Designing a minibinder against galactoside O-acetyltransferase

The target is galactoside O-acetyltransferase from Bacillales, possibly a single domain of it.

Target sequence: MTQGNKGLLIRYVLFKSISEKCGDNVSIHPQVYIFNARELSVGDNVSIHPMCYIDATGRIQIGSDVSIAHGTTIMSTNHQYSDVNLPIKDQPIDLINTQIDDDVWVGAKVTILAGIKVESGSVLAAGAVITKDVSKHTIVGGVPAIEIKNRGV

Starting binder: NEEEELEELEEEFQGFNPDIGLQQLDQLDNDEEDSEEEEEYIERLIRFAVYARARRQGRGRRRAAIRAEVEELMDELRYLRRQLRRQQQ

The predicted pose of the binder on its target:
């Protein structure tokens, strides 16, 4: 089995033992890197596809019925950079909660910056860089991402 | 002795970062039948992870509660493995 169904089951159970919260029917595909997984909460019916990078240092909540396509990055920290007299790498790191609500489809190779809230029913088009909160039932895309259209209404 | 076993788990996995450990399981993505040795390793890792989480969250470290949670997780894993094998027959 090249998709590693055995690995999906083991990763699911281990993630349940590590994370702050993990619902039912959660799949974590191979080559997913979750930094500080103990600060990550995930609801029911969530899939995280290969090569995703999730940095939960500033806490990340992912709701239910969320699909995160391959190669997506979700951040929850920023470096400060306002002191021009210090190298940026030496300035403090802000921990900023990032939240993805229920019924969200995150496209491939999306970047979600720290502190972003993605409201329910949203679609993040492949390749988008999400720099501002995403309103419910919208489709956003591009770099920086902007609203493309609203779903259904 | 459960207290002694938990201390051995802490020593065994003291340098283990549970966040990175998910990637270390990627080589288990195959159809080979699970060994008793592999299952015992997975159980010890899950026990360590549950123990570490309970301490971090500030919940009291009640050994019976940790043991019950580990058994529930292992029972779920065994159940899911059986269902997967039935679907593949």
């Amino acid at each position: 089995m090249t998709q590693g169904n055995k690995g999906l089951l083991i990763r699911y159970v281990l993630f349940k033992s590590i994370s702050e919260k993990c619902g039912d029917n959660v799949s974590i595909h191979p080559q997913v890197y979750i930094f500080n997984a103990r600060e990550l909460s995930v609801g029911d019916n969530v899939s995280i596809h290969p090569m995703c990078y999730i940095d939960a240092t500033g806490r990340i909540q992912i709701g239910s019925d969320v699909s995160i396509a391959h190669g997506t990055t979700i951040m929850s920290t920023n470096h400060q950079y306002s002191d021009v007299n210090l190298p940026i790498k030496d300035q403090p790191i802000d921990l900023i909660n990032t939240q993805i609500d229920d019924d969200v489809w995150v496209g491939a190779k999306v970047t979600i910056l720290a502190g972003i809230k993605v409201e329910s029913g949203s679609v993040l088009a492949a390749g988008a860089v999400i720099t501002k909160d995403v309103s419910k039932h919208t489709i956003v895309g591009g770099v920086p991402a902007i609203e493309i259209k609203n779903r259904g209404v | 002795n459960e207290e002694e076993e938990l201390e051995e788990l802490e020593e065994e996995f003291q340098g283990f970062n549970p966040d990175i450990g998910l990637q270390q399981l990627d080589q288990l993505d195959n159809d080979e039948e699970d060994s008793e040795e592999e299952e015992e390793y997975i159980e010890r890792l899950i026990r360590f992870a549950v123990y570490a989480r309970a301490r971090r969250q500030g919940r009291g470290r009640r050994r019976a509660a940790i043991r019950a949670e580990v058994e529930e997780l292992m029972d779920e894993l065994r159940y899911l493995r059986r269902q997967l094998r039935r679907q593949q027959q």

All structures and binding effects here are computed, and only experiments could confirm them.

1. Problem: The binder's helical residues I46 and R81 only graze the target, I46 at V13, L14 and S17, and R81 at L9 and I10. What does I46→Q/R81→V do? Solution: It is predicted to weaken binding greatly, and the starting design stays. No reliable pose emerges, though polar glutamine may suit this largely hydrophobic patch poorly.

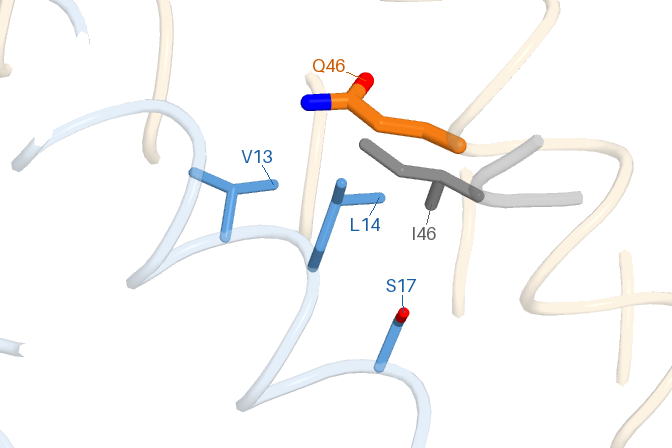
I46→Q is shown with the old side chain gray, the new one orange, and target V13, L14 and S17 blue. Only one of the repeated predictions is pictured each time, with dashes for its possible hydrogen bonds; the text counts only contacts that most of the models share.

2. Problem: Binder loop residue D19 touches target N36 and forms a salt bridge with R38. Binder D31 brushes target M1, while binder E76 bonds with target Y12 and K16. How does D19→Y/D31→M/E76→Q fare? Solution: The calculation disfavors it. The pose is uncertain, but losing acids that pair with positive target residues is a plausible cost.

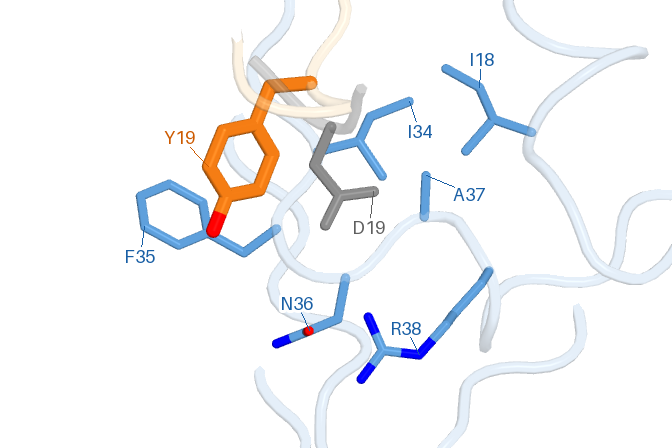
D19→Y is shown with target I18 and I34 through R38.

3. Problem: Binder loop residue D34 forms a salt bridge with target K6, and helical R56 lies against the target's likewise positive R38. What follows from D34→L/R56→H? Solution: The pair is predicted to strengthen binding and is carried forward. L34 packs against target K6 and I10, while H56 stays against R38 and hydrogen-bonds to target E39. Added hydrophobic contact and reduced repulsion could both contribute.

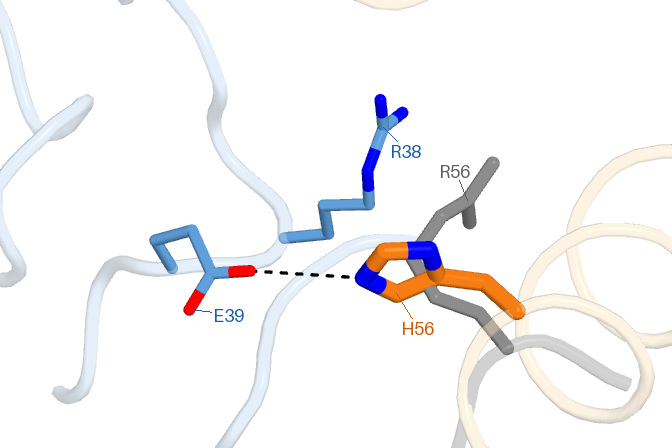
R56→H is shown with target R38 and E39.

4. Problem: Binder D19 now touches target F35 and hydrogen-bonds to the N36 backbone. In the binder's third helix, L45 rests on target L14, and R53 bonds to the backbone of target K16, S17 and S19. What about D19→A/L45→I/R53→V? Solution: This is computed to be highly unfavorable and is dropped. There is no dependable pose, but alanine and valine side chains cannot make the original hydrogen bonds.

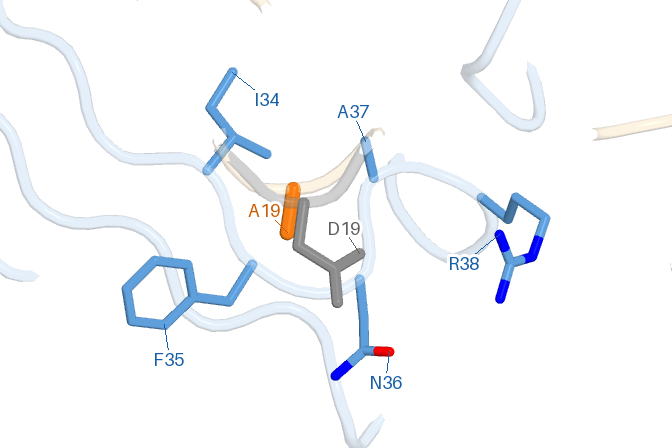
D19→A is shown with target I34 through R38.

5. Problem: Binder D19 and R53 both hydrogen-bond to the target's backbone. What happens with D19→I/R53→Q, leaving L45 alone? Solution: Predicted binding again weakens sharply against the best design so far, with no trustworthy pose. Glutamine can donate hydrogen bonds but may lack the reach or charge needed where the target helix ends. Losing D19 could equally be responsible.

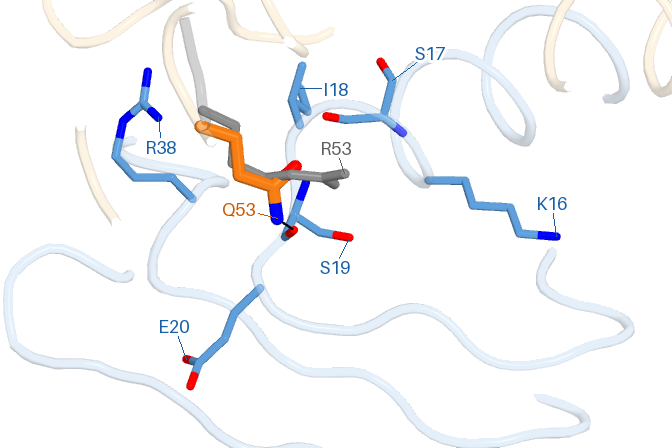
R53→Q is shown with target K16 through E20 and R38.

6. Problem: Binder V50 touches target S17. In the binder's fourth helix, E76 bonds with target Y12 and K16 but lies near acidic D24, and L80 covers target L9 and Y12. How does V50→I/E76→R/L80→R compare? Solution: It is predicted to destabilize the complex and is set aside. I50 and R80 keep the same partners. R76 pairs with target D24, but loses the Y12 bond and faces positive K16, probably a poor exchange.

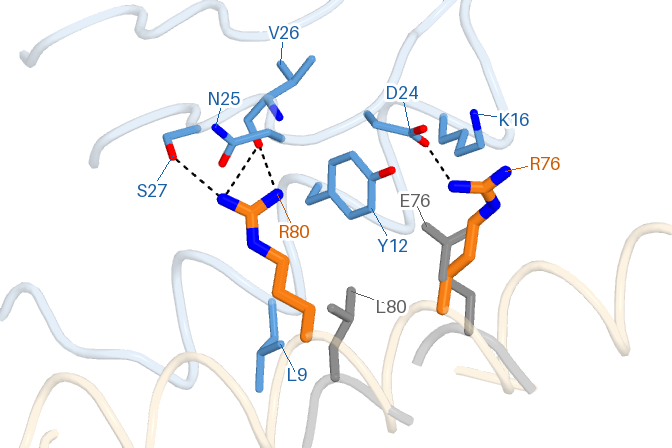
E76→R/L80→R is shown with target L9, Y12, K16 and D24 through S27.

7. Problem: Binder loop residue I20 leans on target Y33, while helical A52 has no lasting target contact. What does I20→Y/A52→Q bring? Solution: The calculation favors it, making it the best design so far. Y20 packs against target F35 and N36 and hydrogen-bonds to N36, and binder D19 gains a backbone bond to target A37. Q52 makes no steady contact, so a better-seated loop is the likelier explanation.

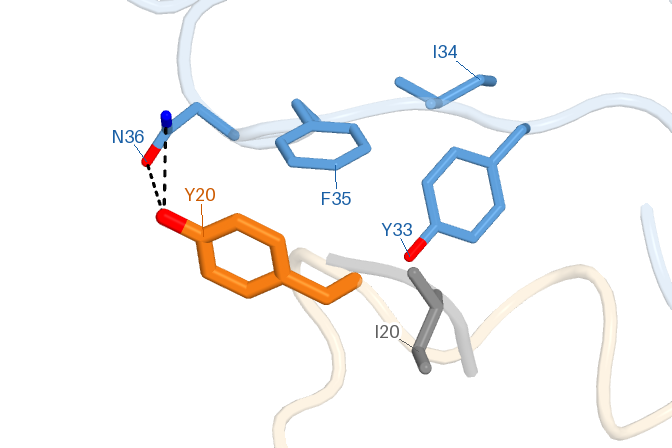
I20→Y is shown with target Y33 through N36.

8. Problem: Binder Y20 engages target F35 and N36, and helical L22 nestles among target R11, L14, F15 and I28. What is the effect of Y20→R/L22→Y? Solution: Binding is predicted to weaken, so Y20 and L22 stay. R20 keeps F35 but loses N36. Y22 shifts toward target I18 and I34, while binder D26 loses target P30 and Q31. The larger ring may displace the binder's second helix.

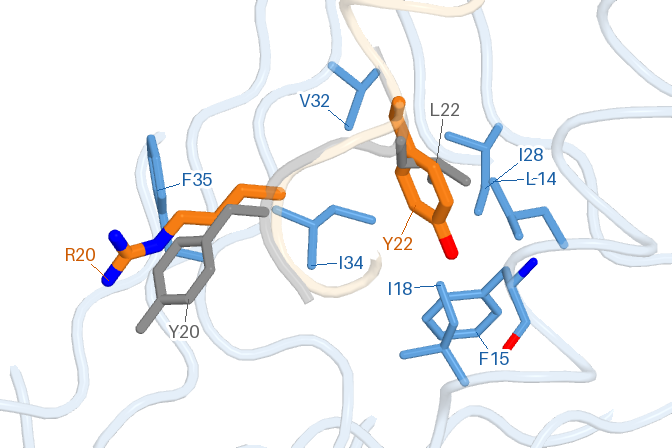
Y20→R/L22→Y is shown with target L14, F15, I18, I28, V32, I34 and F35.

9. Problem: Binder loop residue E33 skims target K6, with which helical E38 forms a salt bridge. How does E33→Q/E38→R turn out? Solution: It is strongly disfavored by the calculation and discarded. Neither new residue holds a target contact, and binder Y20 loses target N36. The lysine probably prefers acidic neighbors to a positive one.

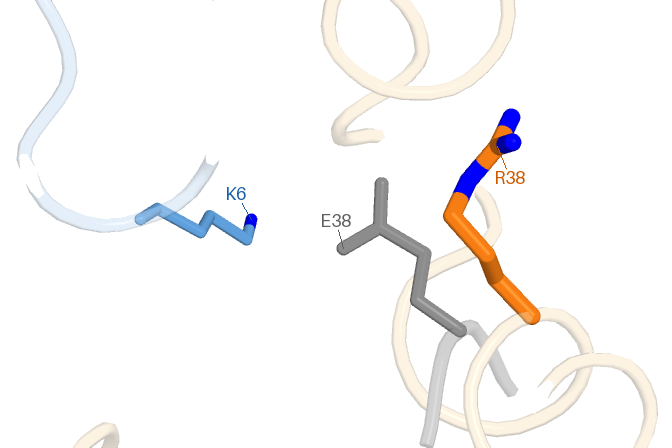
Binder E38→R is shown with target K6.

10. Problem: Binder loop residue N30 hydrogen-bonds to target K6, and helical I42 packs against target I10. What comes of N30→S/I42→V? Solution: The pair is predicted to stabilize the complex and is kept. Both smaller residues retain their partners, while binder R53 loses its bond to the target's K16 backbone. These contacts do not explain the gain.

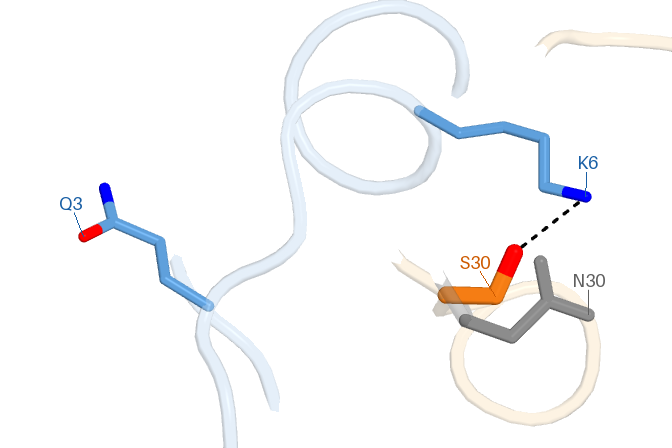
N30→S is shown with target Q3 and K6.

11. Problem: In the binder's helices, L25 covers target I10, R11 and L14, and I46 meets target V13, L14 and S17. Binder R53 touches target I18 and bonds to the S17 backbone. What does L25→V/I46→L/R53→K do? Solution: It is computed to be favorable, and all three changes carry forward. V25 and K53 keep those contacts, and L46 retains V13 and L14. Each preserves its chemical character, so a subtler improvement in fit is possible.

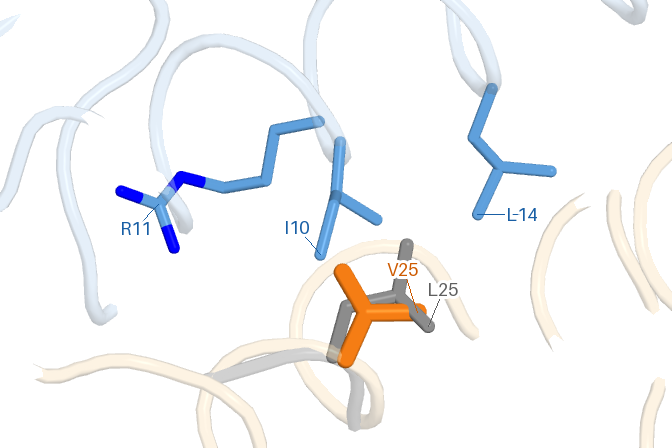
L25→V is shown with target I10, R11 and L14.

12. Problem: Binder loop residues D31 and E32 lightly touch target G4 and K6, respectively, and helical Y79 has no steady contact. How does D31→S/E32→L/Y79→R fare? Solution: A large weakening of binding is predicted, so the changes are dropped. S31 bonds to target K6, but binder S30 loses its own bond there. L32 only brushes the target, and R79 stays unengaged. Less negative charge near K6 may be the cost.

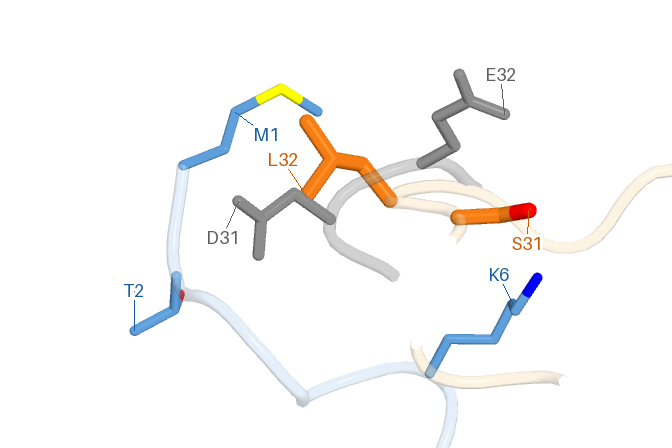
D31→S/E32→L is shown with target M1, T2 and K6, the old binder laid onto the new pose.

13. Problem: Binder D31 grazes target G4. Among the binder's helical residues, L45 rests on target L14, and L73 on target K16 and S17. What about D31→S/L45→K/L73→F? Solution: The calculation heavily disfavors this candidate, leaving the best design so far unchanged. S31 bonds through its backbone to target K6 and F73 adds target V13, but binder D19 loses its backbone bonds to target N36 and A37. K45 puts a charge against hydrophobic L14, a likely penalty.

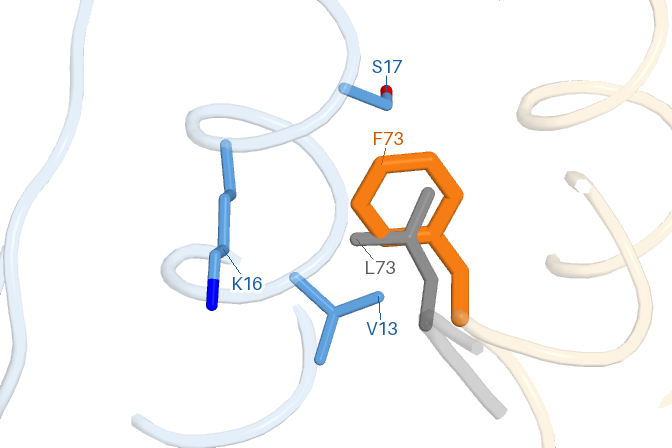
L73→F is shown with target V13, K16 and S17.

14. Problem: Binder loop residue D29 bonds to the target's G7 backbone and pairs with R11. Binder L34 covers target K6 and I10, and helical L77 covers target L9 and V13. What follows from D29→M/L34→I/L77→K? Solution: It is predicted to destabilize the complex severely and is not kept. M29 trades its polar bonds for contact with target I10, I34 keeps only K6, and K77 only V13. The lost salt bridge and thinner hydrophobic packing may both matter.

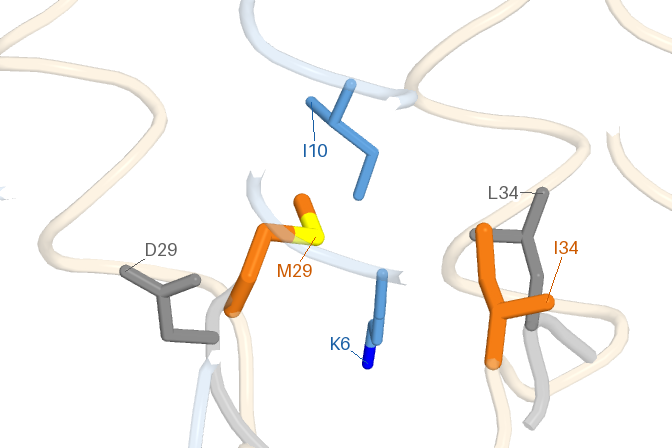
Binder D29→M/L34→I is shown with target K6 and I10, the old binder laid onto the new pose.

15. Problem: The binder's helical residues G21 and Q87 make no lasting target contact. How does G21→F/Q87→A compare? Solution: It is computed to be unfavorable and is set aside. A87 remains unengaged. F21 reaches target L14, F15, I18 and A37, but neighboring D19 loses its backbone-to-backbone bonds with target N36 and A37. The ring may wedge the binder's loop out of place.

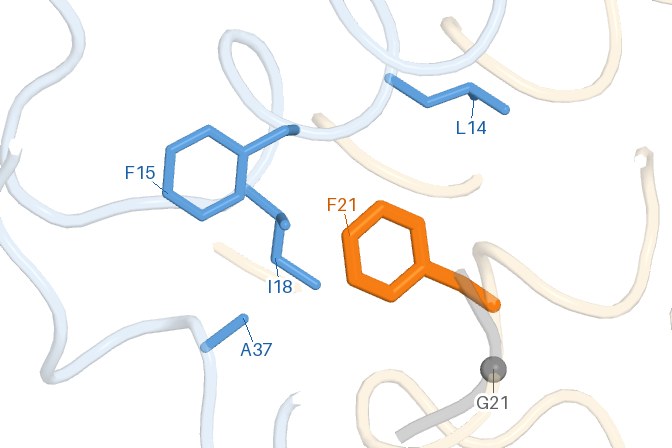
G21→F is shown with target L14, F15, I18 and A37.

The best design overall is candidate 11, which combines I20→Y/L25→V/N30→S/D34→L/I42→V/I46→L/A52→Q/R53→K/R56→H. It is predicted to bind far more strongly than the start, with a confidently modelled interface.

Final binder: NEEEELEELEEEFQGFNPDYGLQQVDQLDSDEELSEEEEEYVERLLRFAVYQKARHQGRGRRRAAIRAEVEELMDELRYLRRQLRRQQQ

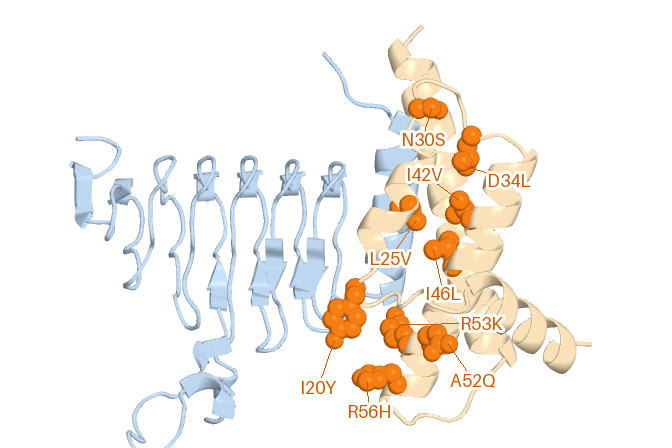
The final complex is shown with the target pale blue, the binder pale orange, and side chains that differ from the start as orange spheres.

The predictions favor aliphatic side chains at binder positions 22, 25, 34, 42, 45, 46, 77 and 80, covering the target's helical face at L9, I10, V13, L14 and F15. Around this core they favor acids facing positive target residues: binder D19 at R38, D26 and D29 at R11, E38 at K6, and E76 at K16. They also favor tyrosine at 20 against target F35 and N36, a long basic residue at 53 for the target's S17 backbone, and histidine at 56 beside target R38.

The calculations argue against polar or charged residues in the core, bulky rings at binder 21 and 22, and removing acids near target K6 without adding packing as L34 does. Since every candidate combines changes, each single-position preference remains an inference.